# Mutating an antibody Fv against a Roseivivax nickel uptake protein

The target is the nickel uptake substrate-specific transmembrane region from Roseivivax, or possibly one domain of it.

Target sequence: MIGRRACGFLAIALCSAQSVAAHHFNVYAWTDCQVIEVRATSESGKLAATGDIRLRDDGGNIVGSYDLAPGEATEVPLDGVDLSGGLRVEVQSGPHEDYWQLTQEDIARACAS

Starting Fv, with VH and VL each numbered sequentially: VH: QVQLVQSGAEVKKPGSSVKVSCKASGGNIRLFRISWVRQAPGQGLEWMGWILPSLDVANYAQKFQGRVIITADESSNTAYMELNSLKSEDTAVYYCAKFQAFPSDSKGTAGYAALGIWGQGTMVTVSS VL: DIVLTQTPLSLPVSLGDQASISCRSSQSLLSDNGNSRLHWYLQKPGQSPKLLIYKASNRASGVPDRFSGSGSGTDFTLKISRVEAEDLGVYFCSQTDYKGKVTFGAGTKLELK

Co-folded model of the target and the binder:
């Protein structure tokens, strides 16, 4: 997510060469075929204290909802969901939101012996 | 309420095959992970493998690799376990069981799941 | 491979006794979130196994509070505060690893003396 030139919004010398670096809220997810491990960091690697996890299928339907574990990675079950189109792992923590896409191939590779 | 109902008892000759069915009700099998576990008379439980129907992926215990085939049929809401090249030591009760997630604990995670729902078992006897 | 060792293999009791069953794992079952992936099942005579305790200490739905699980990492205990006739049968500890491979202990037969 990068800063775009905002000359259309702000016509000025204050449009300095150092565009404001946003704090990135970063979501990583992976699976071992039993659980999805979800990590959400709100600054230099610090895990978010609170938040909501939503799993979406390839049709955009919410197929799972969970709370972030406070201050640690959250293990979300790989259960009760249709995996054929992969899963979008969305995390919202206050005003922050990000996602990680687990493809069907990612999940299938994890589930293969 | 999810329930798993298995096919009836079978008597087989050595060298033959058996296919045990596990019909689900109260849920759609494409959303389940189904394990197969067997128990020889007077002995403990032995995991054989599982299937994840929505990915069409099966995983087998090494001991049974090459002899067991686990499948699912979404149209009949039924999982199957086929064991080939039967021997007398394959005489056992065969169970299907569904992987079960649990409510979040105080840390907000479900953790690794257990086999929460079991079929009634199918006795397979292999004798000369 | 993970090996689960149960002791004792046979536990004769009188009704009303306290019972204690041990399970030791050859490797730590502790996950990153501090939970241990150790489960307990009861198989009553003539019945299929039934989940009793999940994640070392959590009672499954409908399990009476006389059952309690404890332990973490490699050493686990199932206790029954007052044995009733319906508690007789074989108790198995079990784990599911990150690849979905399930192992069981050999079982502990709780029986009348």
């Amino acid at each position: 997510m990068i800063g775009r030139r905002a000359c259309g919004f702000l016509a000025i010398a204050l449009c300095s060469a150092q565009s404001v670096a946003a704090h990135h809220f970063n979501v990583y997810a992976w699976t071992d075929c039993q659980v999805i491990e979800v990590r959400a960091t709100s600054e230099s690697g610090k895990l978010a204290a609170t938040g909501d996890i939503r799993l979406r299928d390839d049709g955009g339907n919410i197929v799972g909802s969970y709370d972030l574990a406070p201050g640690e990675a959250t293990e979300v079950p790989l259960d009760g969901v249709d995996l054929s189109g992969g899963l979008r792992v969305e995390v919202q923590s206050g005003p922050h939101e990000d996602y990680w896409q687990l493809t069907q191939e990612d999940i299938a590779r994890a589930c293969a012996s | 309420q999810v329930q798993l109902v298995q096919s009836g008892a079978e008597v087989k000759k050595p060298g033959s095959s058996v296919k045990v069915s596990c019909k689900a009700s109260g849920g759609n099998i494409r959303l389940f992970r189904i394990s197969w576990v067997r128990q020889a008379p007077g002995q403990g439980l032995e995991w054989m493998g599982w299937i994840l129907p929505s990915l069409d992926v099966a995983n087998y215990a090494q001991k049974f690799q090459g002899r067991v085939i686990i499948t699912a049929d979404e149209s009949s809401n039924t999982a199957y376990m086929e064991l080939n090249s039967l021997k007398s030591e394959d005489t056992a009760v065969y169970y299907c069981a569904k992987f079960q997630a649990f409510p979040s604990d105080s840390k907000g995670t479900a953790g690794y799941a257990a086999l929460g729902i079991w079929g009634q078992g199918t006795m397979v006897t292999v004798s000369s | 491979d993970i090996v689960l060792t149960q002791t004792p293999l046979s536990l004769p009791v009188s009704l009303g006794d306290q019972a204690s069953i041990s399970c030791r794992s050859s490797q730590s079952l502790l996950s990153d979130n501090g939970n241990s992936r150790l489960h307990w099942y009861l198989q009553k005579p003539g019945q299929s196994p039934k989940l009793l305790i999940y994640k070392a200490s959590n009672r499954a739905s409908g399990v009476p509070d006389r059952f309690s699980g404890s332990g973490s990492g490699t050493d686990f205990t199932l206790k029954i505060s007052r044995v009733e006739a319906e508690d007789l049968g074989v108790y198995f500890c079990s784990q599911t690893d990150y690849k979905g491979k399930v192992t069981f202990g050999a079982g502990t037969k709780l029986e009348l003396k």

All structures and outcomes here are computed predictions, and none has been confirmed by experiment.

## Mutant 1

What does VH Y112→F + VH A113→K do?

Result: It is expected to reduce affinity sharply, so the parent sequence stays. VH Y112 hydrogen-bonds to target D32 and rests against Q34 and V35, while VH A113 grazes target Q34. The mutant cannot be placed reliably, so either the lost hydroxyl or the long, charged lysine could be responsible.

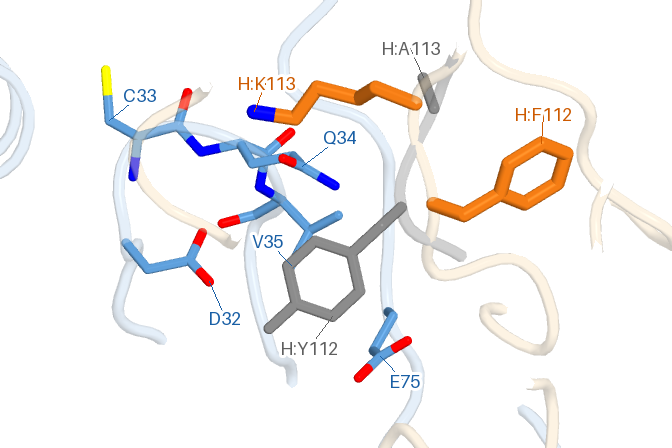
VH Y112→F + VH A113→K is overlaid on the parent pose, with old side chains gray, new ones orange and target D32, Q34 and V35 blue. In every panel, a dashed line is a polar contact in that particular model; the text goes by what most predictions agree on, which may be fewer bonds.

## Mutant 2

How does VL G100→R in CDR-L3 fare?

Result: It is predicted to be beneficial and joins the parent sequence. Glycine hardly reaches target Q34, whereas arginine lies against target C33 and C111 and hydrogen-bonds to the backbone of A110 and S113. That reach probably helps, as may new salt bridges from VH R33 to target D79 and VL R37 to target E75.

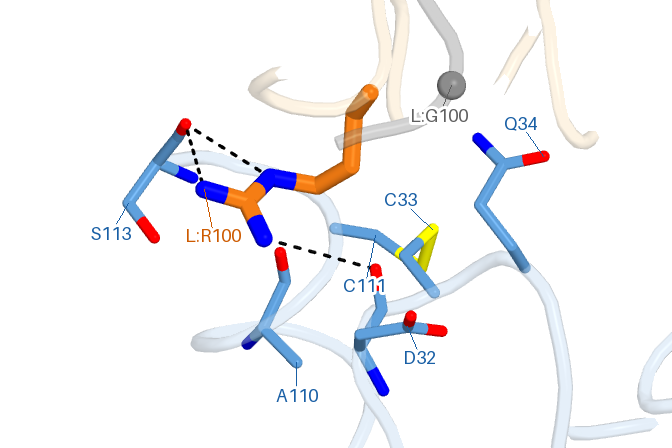
VL G100→R is shown with target C33, A110, C111 and S113.

## Mutant 3

What follows from VH R33→W in CDR-H1?

Result: The mutation is predicted to be neutral and is not kept. Arginine bonds to the target's C33 backbone and pairs with D79. Tryptophan trades these polar interactions for added packing against target L78 and L83, while VH L52 and S54 lose their hold on target L83. Gains and losses appear to cancel.

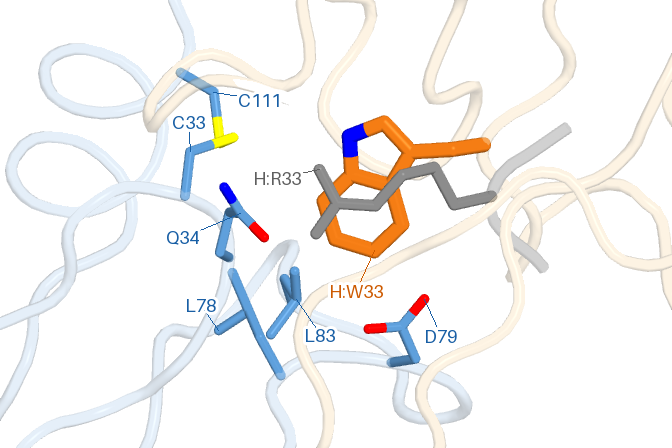
VH R33→W is shown with target C33, L78, D79 and L83.

## Mutant 4

What about VH G111→L + VH Y112→L in CDR-H3?

Result: Affinity is expected to stay about level, and the parent sequence stands. Glycine skims target P77, and its replacement finds no steady partner. At VH 112, leucine only brushes target Q34 and V35, giving up tyrosine's hydrogen bond to Q34. That bond seems dispensable here.

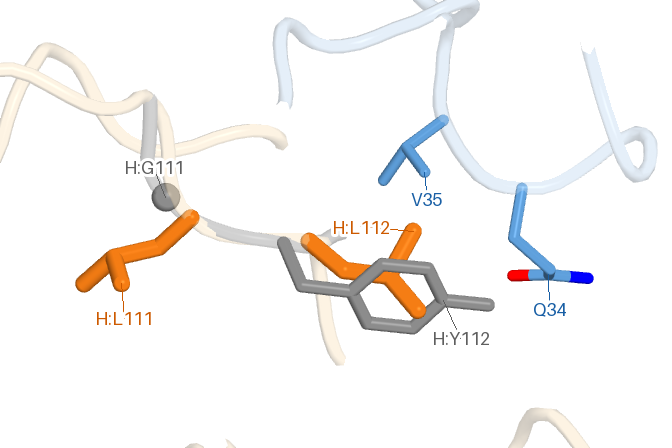
VH G111→L + VH Y112→L is shown with target Q34 and V35.

## Mutant 5

What is the effect of VH V57→L + VL S31→R?

Result: The pair is expected to enhance affinity, and both mutations are carried forward. In CDR-H2, leucine keeps valine's contact with target C111 and adds A112. In CDR-L1, serine scarcely meets target E75, but arginine forms salt bridges with target D32, E37 and E75. Matching this acidic patch is a plausible reason, though neither mutation is tested alone.

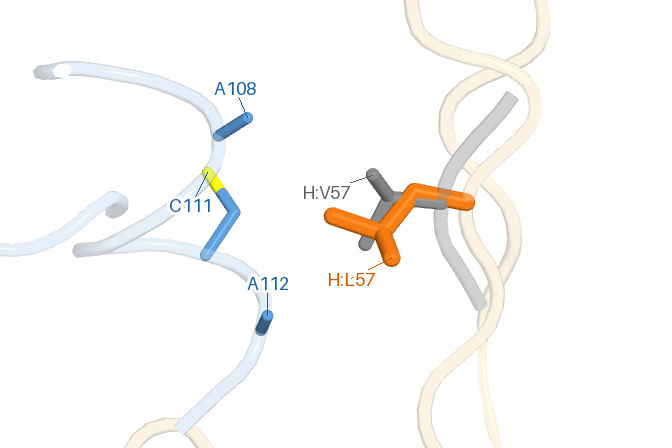
VH V57→L is shown with target A108, C111 and A112.

## Mutant 6

How does VH F99→I + VL R37→K compare with the parent sequence?

Result: It is expected to hurt and is dropped. VH 99 only grazes target D79 with either side chain. VL R37 pairs with target D32 and E75 and packs against Q34 and V35, while lysine retains just the D32 bridge. Arginine's broader charged group may span this patch better, although removing the phenylalanine could also matter.

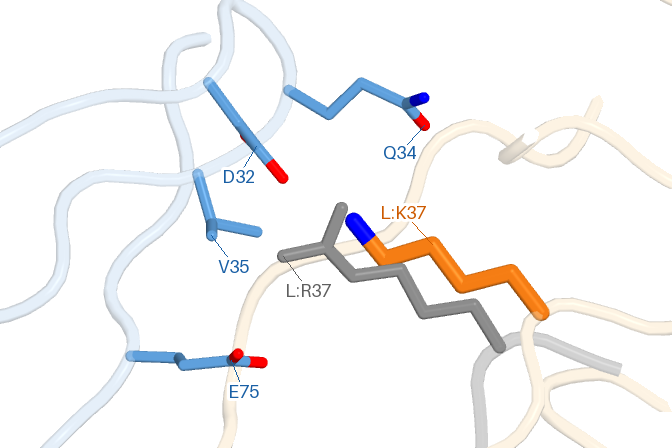
VL R37→K is shown with target D32, Q34, V35 and E75.

## Mutant 7

What happens with VH L55→F + VH A110→R?

Result: The combination is predicted to be strongly deleterious and is set aside. Phenylalanine keeps leucine's contacts with target L83 and Q104 and adds I107 and A108. Arginine leaves alanine's place against target Y66 and P77 for A69 and the L68 backbone. Packing elsewhere against target C33, V81 and D82 is lost, suggesting that the added bulk disturbs the fit.

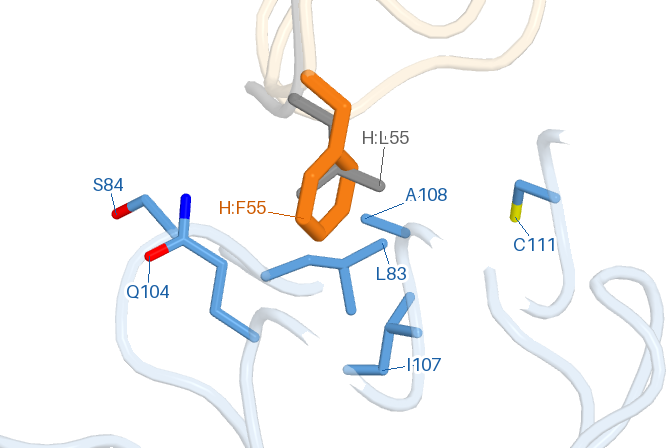
VH L55→F is shown with target L83, Q104, I107 and A108.

## Mutant 8

And what of VH R30→Q + VH L55→F?

Result: A large drop in affinity is expected, so neither is kept. In the parent sequence, VH R30 pairs with target D82 and hydrogen-bonds to S84, and VH L55 meets target L83 and Q104. Neutral glutamine cannot form that salt bridge, but without a dependable model of the complex the cause remains open.

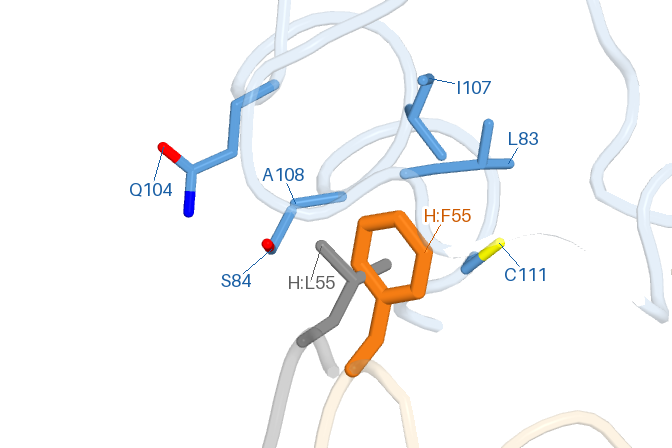
VH L55→F is shown with target L83, S84 and Q104.

## Mutant 9

What does the charge reversal VL R31→E do?

Result: It is expected to hurt greatly, and arginine stays. The salt bridges to target D32, E37 and E75 give way to a faint contact with Q34, and VL R37 loses its bridge to target D32. This single mutation suggests that the acidic patch strongly prefers a positive partner to a negative one.

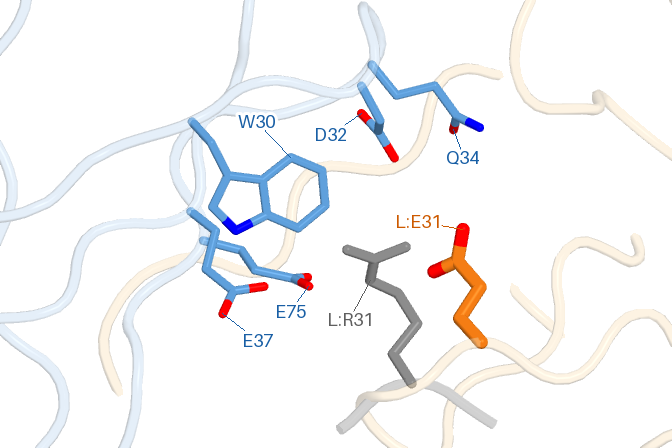
VL R31→E is shown with target D32, Q34, E37 and E75.

## Mutant 10

How does VH R33→K fare?

Result: The prediction is neutral, leaving the parent sequence unchanged. Lysine preserves the hydrogen bond to the target's C33 backbone, though not arginine's packing there. Since tryptophan is also tolerated in mutant 3, the position seems to accept different ways of engaging the target.

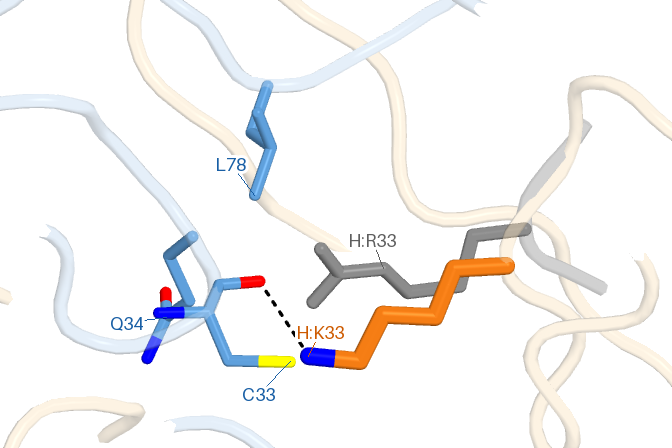
VH R33→K is shown with target C33, Q34 and L78.

## Mutant 11

What comes of VH R33→L + VL R100→G?

Result: It is expected to reduce affinity markedly and is discarded. VH R33 bonds to the target's C33 backbone, while VL R100 lies against target D32 and C33 and bonds to the A110 backbone. No trustworthy arrangement emerges for the mutant. Removing both arginines may leave target C33 poorly held, but their shares cannot be separated.

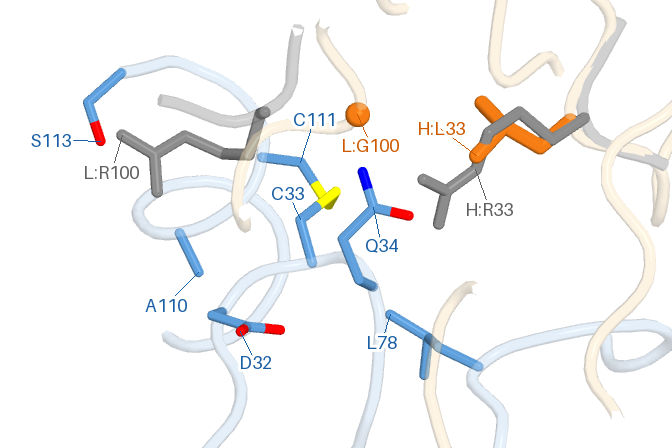
VH R33→L + VL R100→G is overlaid on the parent pose beside target D32, C33 and A110.

## Mutant 12

What is the outcome of VH R30→I + VH L55→K?

Result: It is predicted to be highly deleterious and is not adopted. The mutant's position on the target is uncertain, so any explanation rests on chemistry. Isoleucine cannot replace arginine's bonds to target D82 and S84, and lysine would bring charge where leucine meets the hydrophobic target L83.

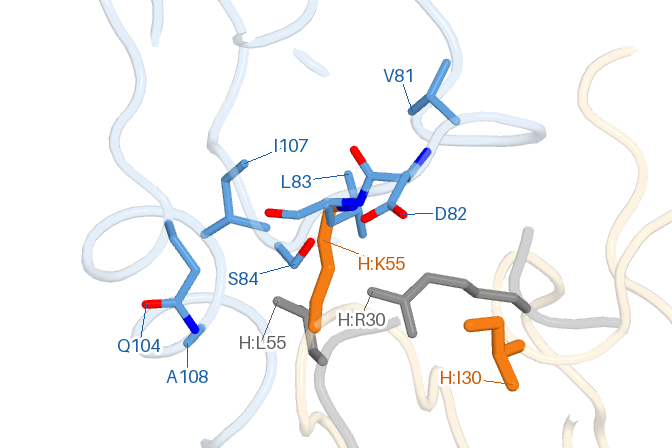
VH R30→I + VH L55→K is overlaid on the parent pose beside target D82, L83, S84 and Q104.

## Mutant 13

What happens with VH S54→A + VL N33→D?

Result: The pair is expected to hurt considerably, so the parent sequence stays. Alanine loses serine's packing against target D82 and its hydrogen bond to the L83 backbone. In VL, asparagine's hydrogen bond to target E75 is replaced by a close approach of negative charges, which probably repel.

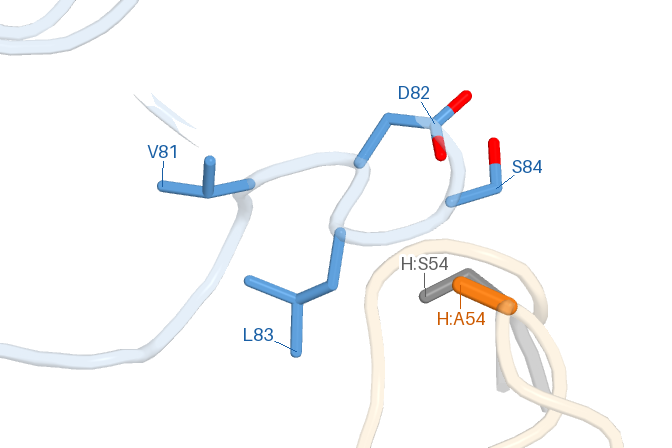
VH S54→A is shown with target D82, L83 and S84.

## Mutant 14

What does VH S54→A do alone?

Result: It is predicted to be deleterious and is not kept. Alanine again only skims target D82, L83 and S84, suggesting that serine's hydroxyl bond to the L83 backbone matters. The loss is smaller than in mutant 13, which implies an additional cost from VL N33→D.

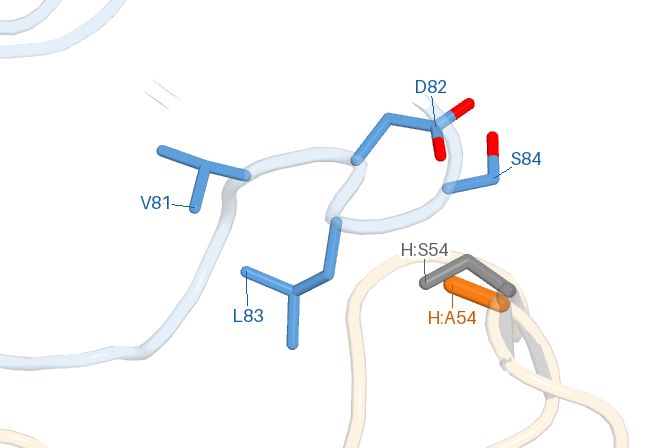
VH S54→A is shown with target V81, D82, L83 and S84.

## Mutant 15

How does VH Y112→L + VL R100→G fare?

Result: It is expected to enhance affinity and becomes the parent sequence. Leucine sits against target Q34 and V35, where tyrosine meets V35 and P77. Glycine gives up arginine's packing and its bond to the target's A110 backbone. Elsewhere, VH R33 takes over from VH K98 in pairing with target D79, and VH L57 reaches target A108.

These contacts do not clearly explain the gain. Arginine at VL 100 is favored in mutant 2, and both mutations fare differently in mutants 4 and 11, so their effects probably depend on the surrounding residues.

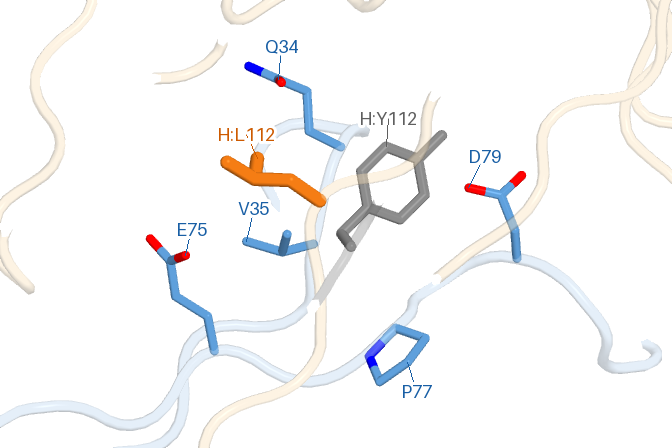
VH Y112→L is shown with target Q34, V35 and P77.

## Mutant 16

What is the effect of VH L31→N + VH A101→S?

Result: Affinity is expected to fall steeply, and neither mutation is retained. Asparagine keeps the backbone bond to target G80 and the contact with V81, but swaps leucine's packing against D82 for a bond to its backbone. Serine meets target P77 as alanine does. Such small contact changes explain little, though burying more polar side chains may be costly.

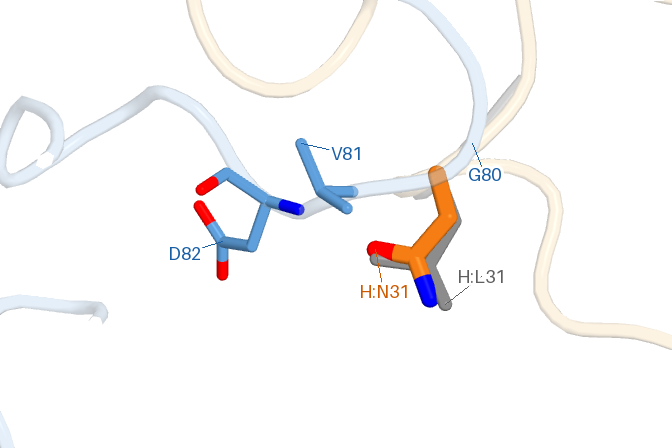
VH L31→N is shown with target G80, V81 and D82.

## The final design

Which sequence comes out best?

Mutant 15 does, and it is predicted to be far better than the start. It carries VH V57→L + VH Y112→L + VL S31→R, with VL 100 back at its original glycine.

Final sequence: VH: QVQLVQSGAEVKKPGSSVKVSCKASGGNIRLFRISWVRQAPGQGLEWMGWILPSLDLANYAQKFQGRVIITADESSNTAYMELNSLKSEDTAVYYCAKFQAFPSDSKGTAGLAALGIWGQGTMVTVSS VL: DIVLTQTPLSLPVSLGDQASISCRSSQSLLRDNGNSRLHWYLQKPGQSPKLLIYKASNRASGVPDRFSGSGSGTDFTLKISRVEAEDLGVYFCSQTDYKGKVTFGAGTKLELK

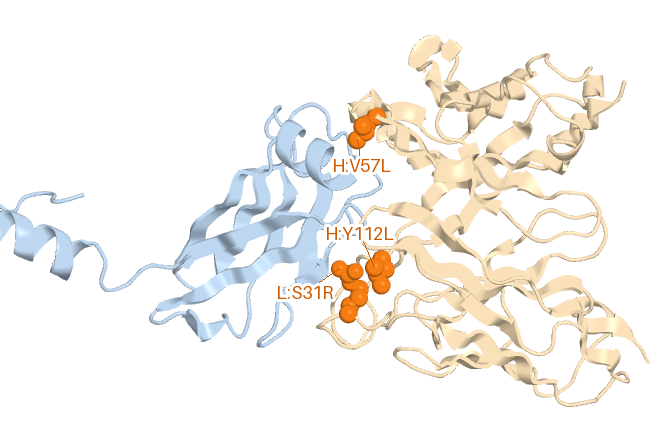
The final complex is shown with the target pale blue, the binder pale orange and side chains that differ from the start as orange spheres.

## What does this target want from a binder?

The predictions favor positive or hydrogen-bonding side chains facing the target's acidic residues. Around target D32, E37 and E75, that means arginine at VL 31, probably arginine at VL 37, and asparagine at VL 33. Around target D82 to S84, they favor serine at VH 54 and apparently arginine at VH 30, although the latter is only changed together with VH 55.

Nonpolar side chains of small or moderate size supply much of the modelled packing. Leucines at VH 31, 55, 57 and 112 meet target V81, L83, C111 and V35, respectively, and alanines at VH 101 and 110 meet target P77. The evidence for these comes from paired mutations. VH 33 tolerates arginine, lysine or tryptophan, while the preference at VL 100 appears to depend on context.

The predictions argue most clearly against acidic residues at VL 31 or 33 and against losing the hydroxyl at VH 54. More tentatively, they discourage extra bulk or charge at VH 55 and 110, polar replacements at VH 31 and 101 together, and removing the arginines at VH 33 and VL 100 at once.